# Fitting a minibinder to the strand edges of a phosphoesterase

The surface this binder covers, on a phosphoesterase from Bacteroidota, consists of a strand near the target's C terminus, a second strand, their flanking loops and part of an early helix. It mixes exposed backbone and hydrophobic side chains with scattered charges.

Target sequence: MKIGIISDTHNFLPDTAERYLKKCDEIWHAGDIGSLDLLNKIKNISFTRAVSGNIDGEIVRSEVNEFEFFKIKNIKILIIHIAGKIKVYNAKTRNLIRKNKPDILVCGHSHILKVANDEKFNLLYINPGAAGKVGFQREKTMIIFNIKKRIEDMQVIKLYK

Starting design, a minibinder of 63 residues: EPFTLERDGDDTIIRFGQEAFDKLKDWEGTLELTRSEETSPEEFLDLFSEVFEAAEKKKEKSQ

Predicted structure:
């Protein structure tokens, strides 16, 4: 199963990102989508799991939850836009981690690409960075990997315009 | 090799070697890119390699 992970699109999705996402079985969007039109565009590419972010208005928030927890092939995934600092987290995220014991935590908000092992909570922490053009970061990024018995073939994609 | 660089048009793809990724998952390491400035594809790859090498050295010392 091929997964595409994006975040912080802020109502802009690069055309080349769409090309990579078309090859994915699922798309995970970690929040700050920007508009219902963009959310629907992403859903039309492939099956989408999306959460709301701090900039998303009432219309987008009516279509997505603040977090998503699900399983793929015995791998447990938590997606939440604002997670707090790795190994500490904010109270909401920490409670969800303790309740659900995710193997993978996906977040956004900081626009900072980060992939790290959290041995304290026994999970893989992923922030895919920002795919959109809003913010001070010049690097637009997304992540792709395969889920089989484990994560395989992880790719970080630096997007040009 | 822990990472490989691929080009797809103007985009840059950094592909994790499976061994490097498996080591990341089993260790007290962090792969983080915080640069706010645009980098060349080769500089982007070097940042990943430097972070990975630093984490490998830290793990070896903690044995």
């Amino acid at each position: 199963m091929k997964i595409g992970i994006i975040s912080d699109t802020h109502n802009f999705l690069p055309d080349t990102a769409e090309r990579y996402l078309k090859k994915c079985d699922e798309i995970w969007h970690a929040g700050d989508i920007g508009s219902l039109d963009l959310l629907n565009k992403i859903k039309n590419i492939s099956f989408t799991r999306a959460v709301s972010g701090n900039i998303d208005g009432e219309i987008v928030r009516s279509e997505v939850n603040e977090f998503e927890f699900f399983k793929i092939k015995n791998i447990k995934i938590l997606i939440i836009h604002i997670a707090g600092k790795i190994k500490v987290y904010n109270a909401k995220t920490r409670n969800l981690i303790r309740k659900n014991k995710p193997d993978i935590l996906v977040c956004g908000h900081s626009h900072i690409l980060k992939v790290a092992n959290d041995e304290k909570f026994n999970l893989l922490y992923i922030n895919p960075g920002a795919a959109g053009k809003v913010g001070f970061q010049r690097e637009k990024t997304m992540i792709i990997f395969n889920i089989k018995k484990r994560i395989e073939d992880m790719q970080v994609i630096k997007l040009y315009k | 090799e822990p990472f490989t660089l691929e080009r797809d048009g103007d985009d840059t793809i950094i592909r994790f070697g499976q061994e490097a990724f498996d080591k990341l998952k089993d260790w007290e390491g962090t792969l983080e890119l915080t640069r706010s400035e645009e980098t060349s594809p080769e500089e982007f790859l070097d940042l990943f390699s430097e972070v990975f090498e630093a984490a490998e050295k830290k793990k070896e010392k903690s044995q």

The binder's second strand pairs with the target's backbone at Met154, Val156 and Lys158, while a binder loop pairs with the target's Leu113 and Val115. Every structure here is computed, and every outcome reflects how a prediction rates the interface, with nothing measured. Each variant makes replacements in the working design, the best so far, and is compared with it.

## F16Y and E32R

What happens with F16Y and E32R together? The variant ranks far lower. The binder's Phe16 lies against the target's Met154 and Val156, and its Glu32 forms a salt bridge with the target's Lys114. Arginine would put like charges together, a plausible cost, but the complex is too uncertain to separate this from tyrosine's added hydroxyl.

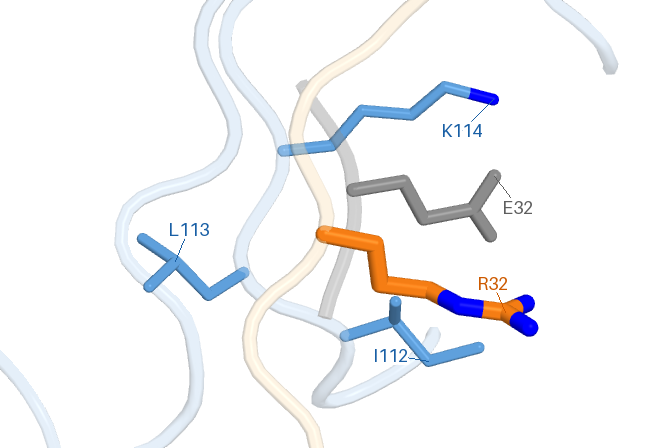
E32R beside the target's Ile112, Leu113 and Lys114, with the old side chain gray, the new one orange and target residues blue. Only one of the repeated predictions is pictured each time, with dashes for its possible hydrogen bonds; the text follows the consensus of the predictions, so the two can differ.

## F16I, L24K and F48W

How do F16I, L24K and F48W fare? The calculation disfavors them and finds no reliable placement. Isoleucine trims a strand side chain, lysine charges a helix position that grazes the target's Val115, and tryptophan enlarges the ring resting on the target's Val156. No single replacement can be blamed.

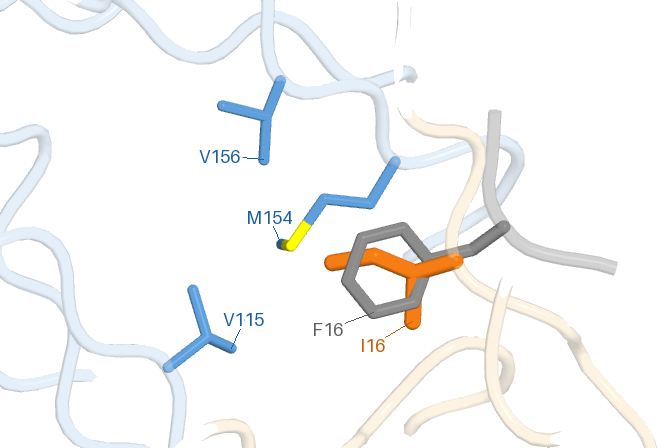
F16I with the target's Val115, Met154 and Val156.

## F16Y, L24E and F44R

What about F16Y with L24E and F44R? This variant ranks much lower, and its position on the target is unresolved. In the binder's second helix, Phe44 touches the target's Val156 and Lys158. Arginine there may suit neither the hydrocarbon nor the positive charge, though glutamate also replaces a hydrophobic residue and tyrosine is again present.

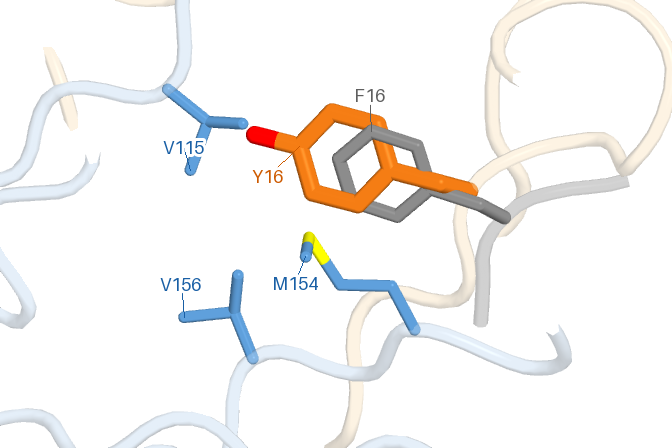
F16Y near the target's Val115, Met154 and Val156.

## D10F, T12V and I13Y

Where do D10F, T12V and I13Y land? They are strongly disfavored. Before replacement, the binder's Asp10 touches the target's Tyr160, Thr12 pairs with its Lys158, and Ile13 covers its Gln155 and Ile157. Added rings might crowd the strand pairing, but no dependable model shows this.

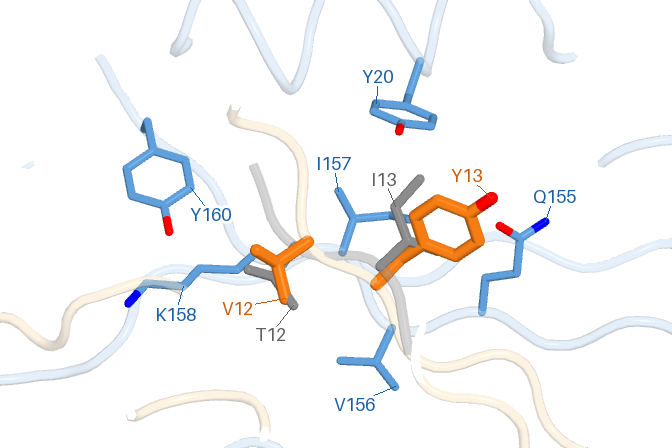
I13Y and T12V along the target's Gln155 to Lys158, with Tyr20 and Tyr160.

## D22S and L31M

What do D22S and L31M do? The pair ranks lower, with no trustworthy arrangement. Serine cannot keep the salt bridge from the binder's first helix to the target's Arg150, which may matter. Methionine could in principle preserve the binder loop's backbone hydrogen bond to the target's Val115.

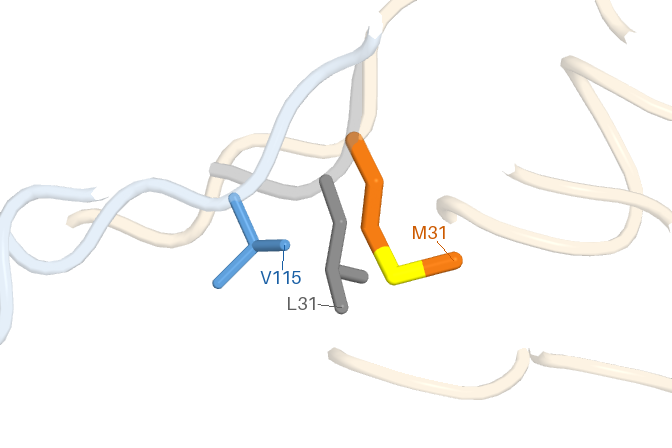
L31M next to the target's Val115.

## Q18R, D26N and F44K

How does the calculation treat Q18R, D26N and F44K? It disfavors them heavily, leaving the docking uncertain. The binder's Gln18 hydrogen-bonds to the target's backbone at Ile151 and Asp153, a fit the longer arginine may miss. Lysine at 44 trades a ring for a like charge near the target's Lys158, while the binder's Asp26 has no steady contact to lose.

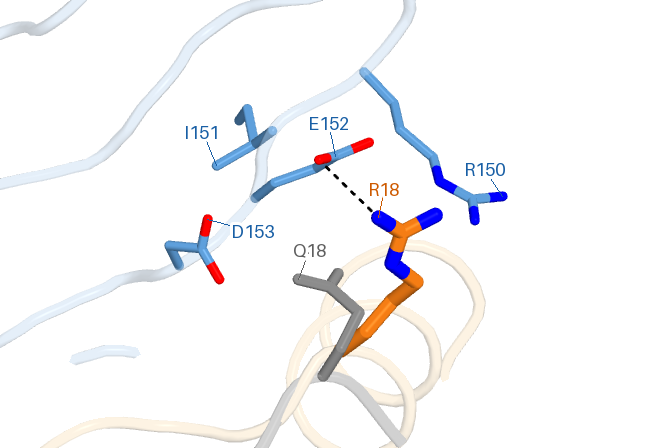
Q18R by the target's loop from Arg150 to Asp153.

## L24Q, K25Y and F48K

What follows from L24Q, K25Y and F48K? The variant ranks lower and has no settled placement. The binder's Lys25 meets the target's Asn117 through a backbone hydrogen bond, which tyrosine need not break. The likelier cost is exchanging hydrophobic side chains for polar ones near the target's Val115 and Val156.

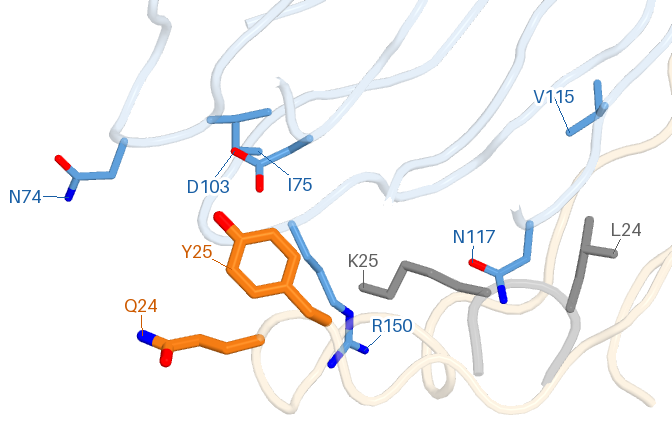
K25Y and L24Q, laid onto the earlier design's pose, near the target's Val115, Asn117 and Arg150.

## F16G, D26L and E28H

How do F16G, D26L and E28H compare? They rank far lower, without a credible complex. Histidine removes the binder's negative charge beside the target's Glu119, and leucine changes a position with no steady contact. Glycine, however, leaves no side chain against the target's Met154 and may loosen the binder's strand.

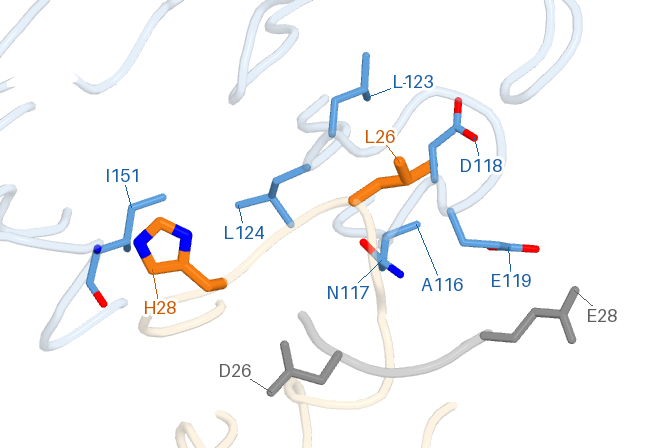
E28H and D26L, laid onto the earlier design's pose, near the target's Asn117, Glu119 and Leu124.

## I14K and F48D

What is the effect of I14K and F48D? The calculation disfavors the pair and cannot place the binder with confidence. The binder's Ile14 pairs with the backbone of the target's Val156, and its Phe48 touches that same valine. Both replacements bring charge to a hydrophobic spot, which probably suits it poorly.

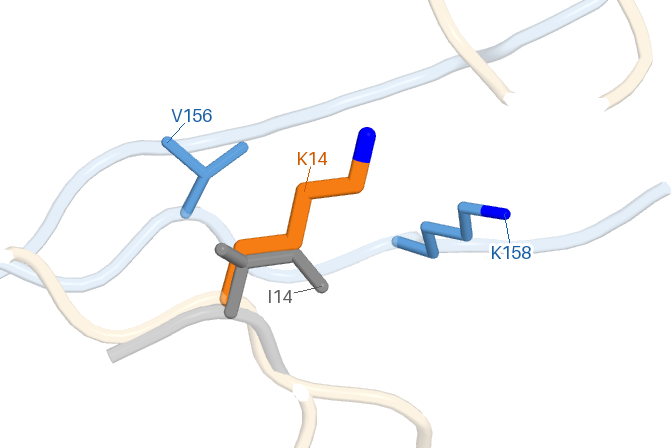
I14K with the target's Val156 and Lys158.

## F16L, D22Q and E37R

Where do F16L, D22Q and E37R rank? Lower, and the geometry is in doubt. Leucine stays hydrophobic beside the target's Met154, but glutamine gives up the charge pairing with its Arg150. Arginine reverses a binder loop charge on the fringe of the target's Arg138 and Glu139. Either charge change could contribute.

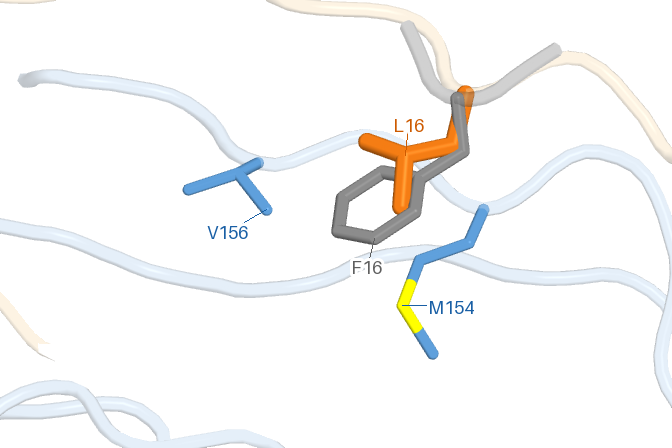
F16L beside the target's Met154 and Val156.

## T12E, K25R and E28A

What comes of T12E, K25R and E28A? The combination is disfavored. Glutamate on the binder's strand might complement the target's Lys158, arginine keeps a helix charge near its Asn117, and alanine removes a like charge beside its Glu119. With no reliable structure, the contacts do not explain the result.

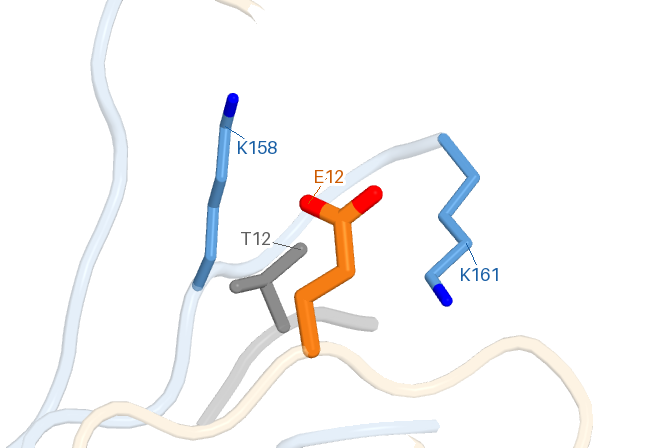
T12E near the target's Lys158 and Lys161.

## T12A and I14V

What happens with T12A and I14V? This variant ranks higher and becomes the working design. Both smaller residues keep their backbone hydrogen bonds, to the target's Lys158 and Val156 respectively. The binder's Thr39, Ser40 and Pro41 now reach the target's Tyr160, while its Asp10 leaves that ring and its Asp11 loses a salt bridge to the target's Arg19. Less bulk may let the loop settle closer, though neither replacement is tested alone.

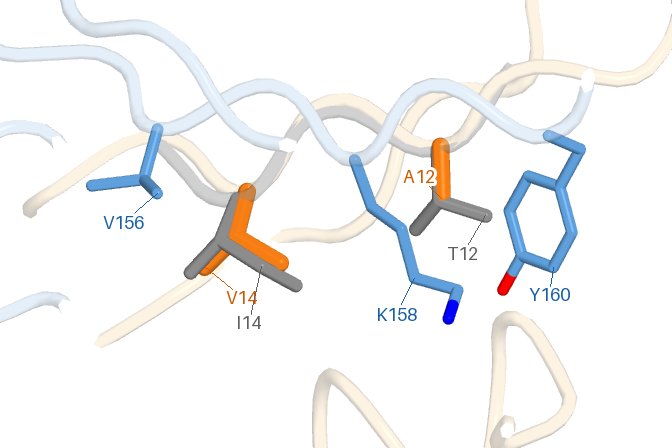
T12A and I14V with the target's Val156, Lys158 and Tyr160.

## R35N and E38Q

How do R35N and E38Q fare? The ranking is essentially unchanged, so neither is kept. In the binder's loop, Asn35 retains arginine's contact with the target's Glu139 and adds a hydrogen bond to its backbone. Gln38 loses a salt bridge to the target's Lys158 and contact with its Tyr160. Gains and losses may cancel.

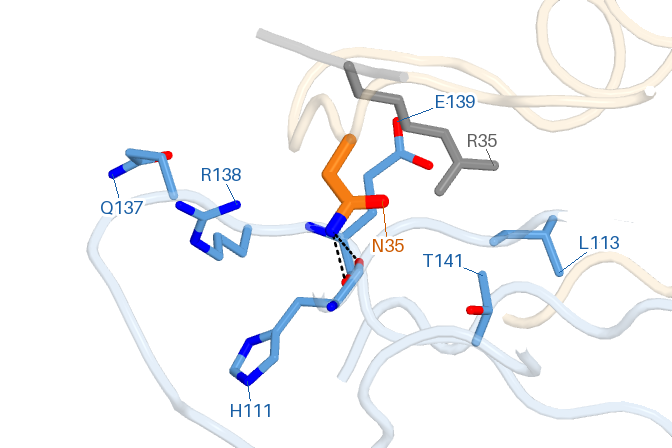
R35N among the target's Gln137, Arg138, Glu139 and Thr141.

## K25L and E28D

What about K25L and E28D? The calculation favors them, and both join the working design. The binder's Leu25 keeps the backbone hydrogen bond to the target's Asn117. Its shorter Asp28 remains near the target's Glu119 but gains a salt bridge with the target's Lys87. That pairing may help offset lost binder contacts with the target's Lys158 and Tyr160, although the credit cannot be divided.

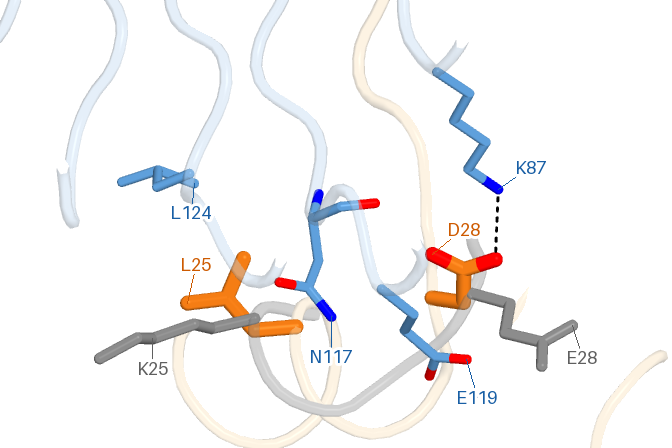
E28D and K25L with the target's Lys87, Asn117, Glu119 and Leu124.

## I13F, D28W and T39A

What do I13F, D28W and T39A bring? The variant ranks far lower. The binder's Phe13 adds contact with the target's Tyr20, but its Asp8 loses its hold on that tyrosine and on the target's Arg19, suggesting displacement. Trp28 forfeits the salt bridge to the target's Lys87. Ala39 keeps its backbone hydrogen bonds but loses threonine's side-chain bond to the target's Glu139.

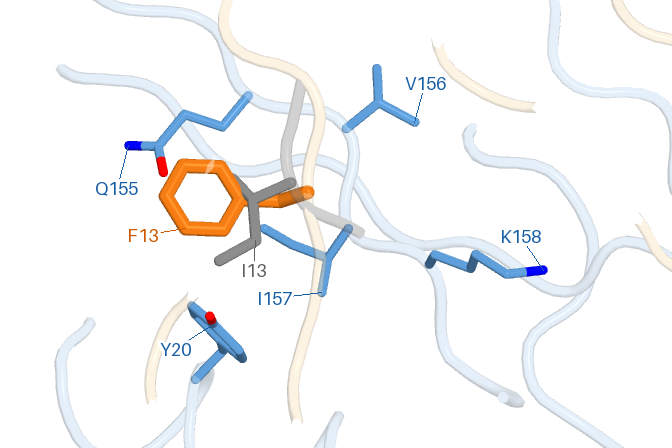
I13F beside the target's Tyr20, Gln155 and Ile157.

## F16I, R35S and E37G

How do F16I, R35S and E37G rank together? Higher, and all are carried forward. The binder's Ile16 keeps its backbone bond and side-chain contact with the target's Met154, though it no longer touches Val156. Ser35 hydrogen-bonds to the target's Glu139, and Gly37 only skims the surface. Binder residues 39 to 41 return to the target's Tyr160, perhaps through a more pliable loop. F16I also appears in an earlier disfavored variant, so context evidently matters.

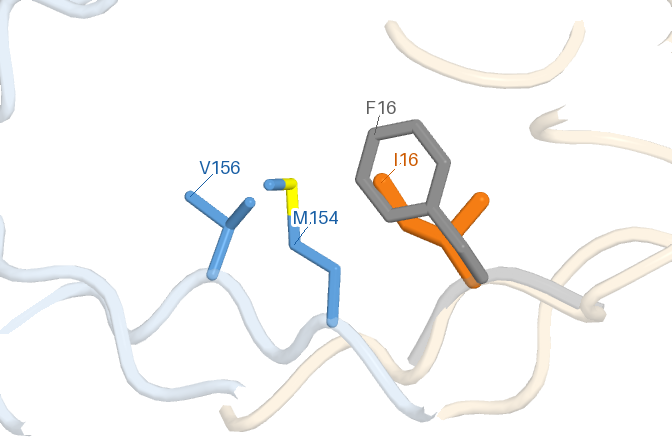
F16I with the target's Met154 and Val156.

## V14M, L25H and E38S

What results from V14M, L25H and E38S? They are sharply disfavored, and the predicted arrangement becomes unreliable. Methionine lengthens the strand side chain opposite the target's Val156 and may crowd it. Histidine alters the helix contact with the target's Asn117, and serine removes a loop charge close to its Lys158. The cause remains open.

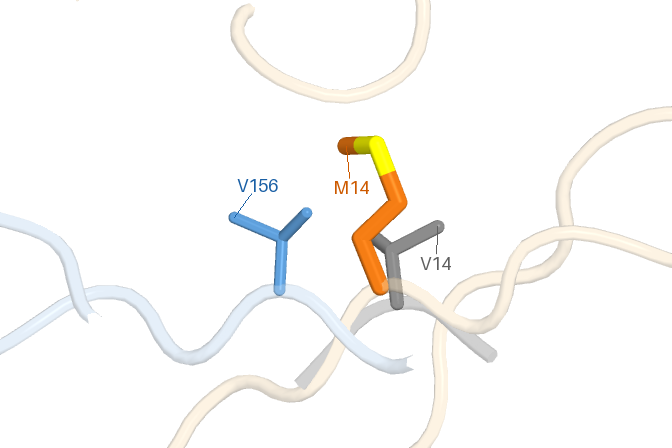
V14M next to the target's Val156.

## W27G and T39L

How does the calculation judge W27G and T39L? It ranks them much lower. The binder's Gly27 gains a backbone hydrogen bond to the target's Asn117, but Leu39 shifts toward the target's Glu139 and Lys158, and binder residues 39 to 41 leave its Tyr160. The binder's Trp27 has no steady target contact, so its removal may instead weaken the fold.

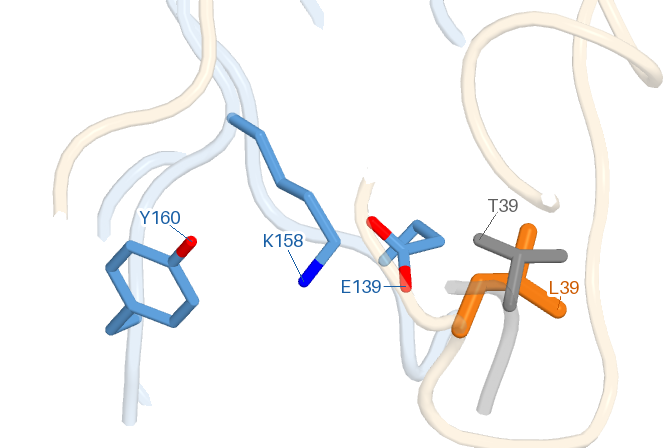
T39L with the target's Glu139, Lys158 and Tyr160.

## T12A, I14V, F16I, K25L, E28D, R35S and E37G combined

The best design carries these seven replacements. It ranks far higher than the start, and its interface is predicted with confidence.

Final design: EPFTLERDGDDAIVRIGQEAFDKLLDWDGTLELTSSGETSPEEFLDLFSEVFEAAEKKKEKSQ

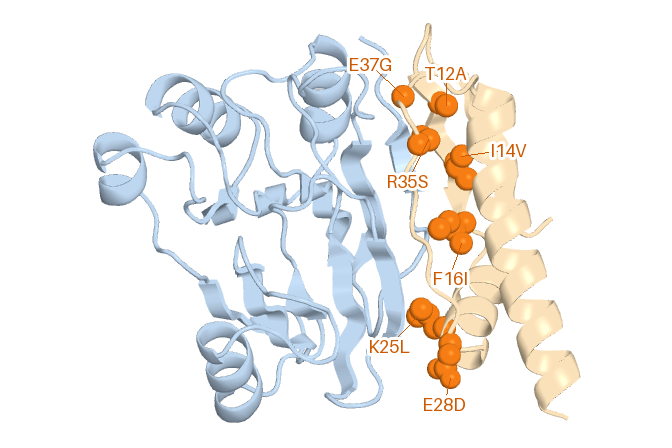
The final complex, with the target pale blue, the binder pale orange and side chains that differ from the start as orange spheres.

So what does this target want? The predictions favor backbone pairing, from binder positions 12, 14 and 16 to the target's Lys158, Val156 and Met154, and from 31 and 33 to its Val115 and Leu113. Compact hydrophobic residues suit the first set: alanine, valine and isoleucine. Around them, the binder keeps Ile13, Phe21, Phe44 and Phe48 against the target's C-terminal segment.

At the rim, the favored design keeps acidic binder residues at 8, 22 and 32, facing the target's Arg19, Arg150 and Lys114. The binder's Asp11 hydrogen-bonds to the target's Thr16 and Tyr20, and its Gln18 to target backbone. Leucine at 25 and aspartate at 28 are favored together, though the salt bridge to the target's Lys87 is absent from the final model. Serine at 35 and glycine at 37 accompany a binder loop that reaches the target's Glu139 and Tyr160.

The predictions argue against charge at binder positions 14, 24, 44 and 48, larger side chains at 13 and 14, and loss of the acids at 22 and 32. Because the replacements always come in groups, each of these preferences remains an inference.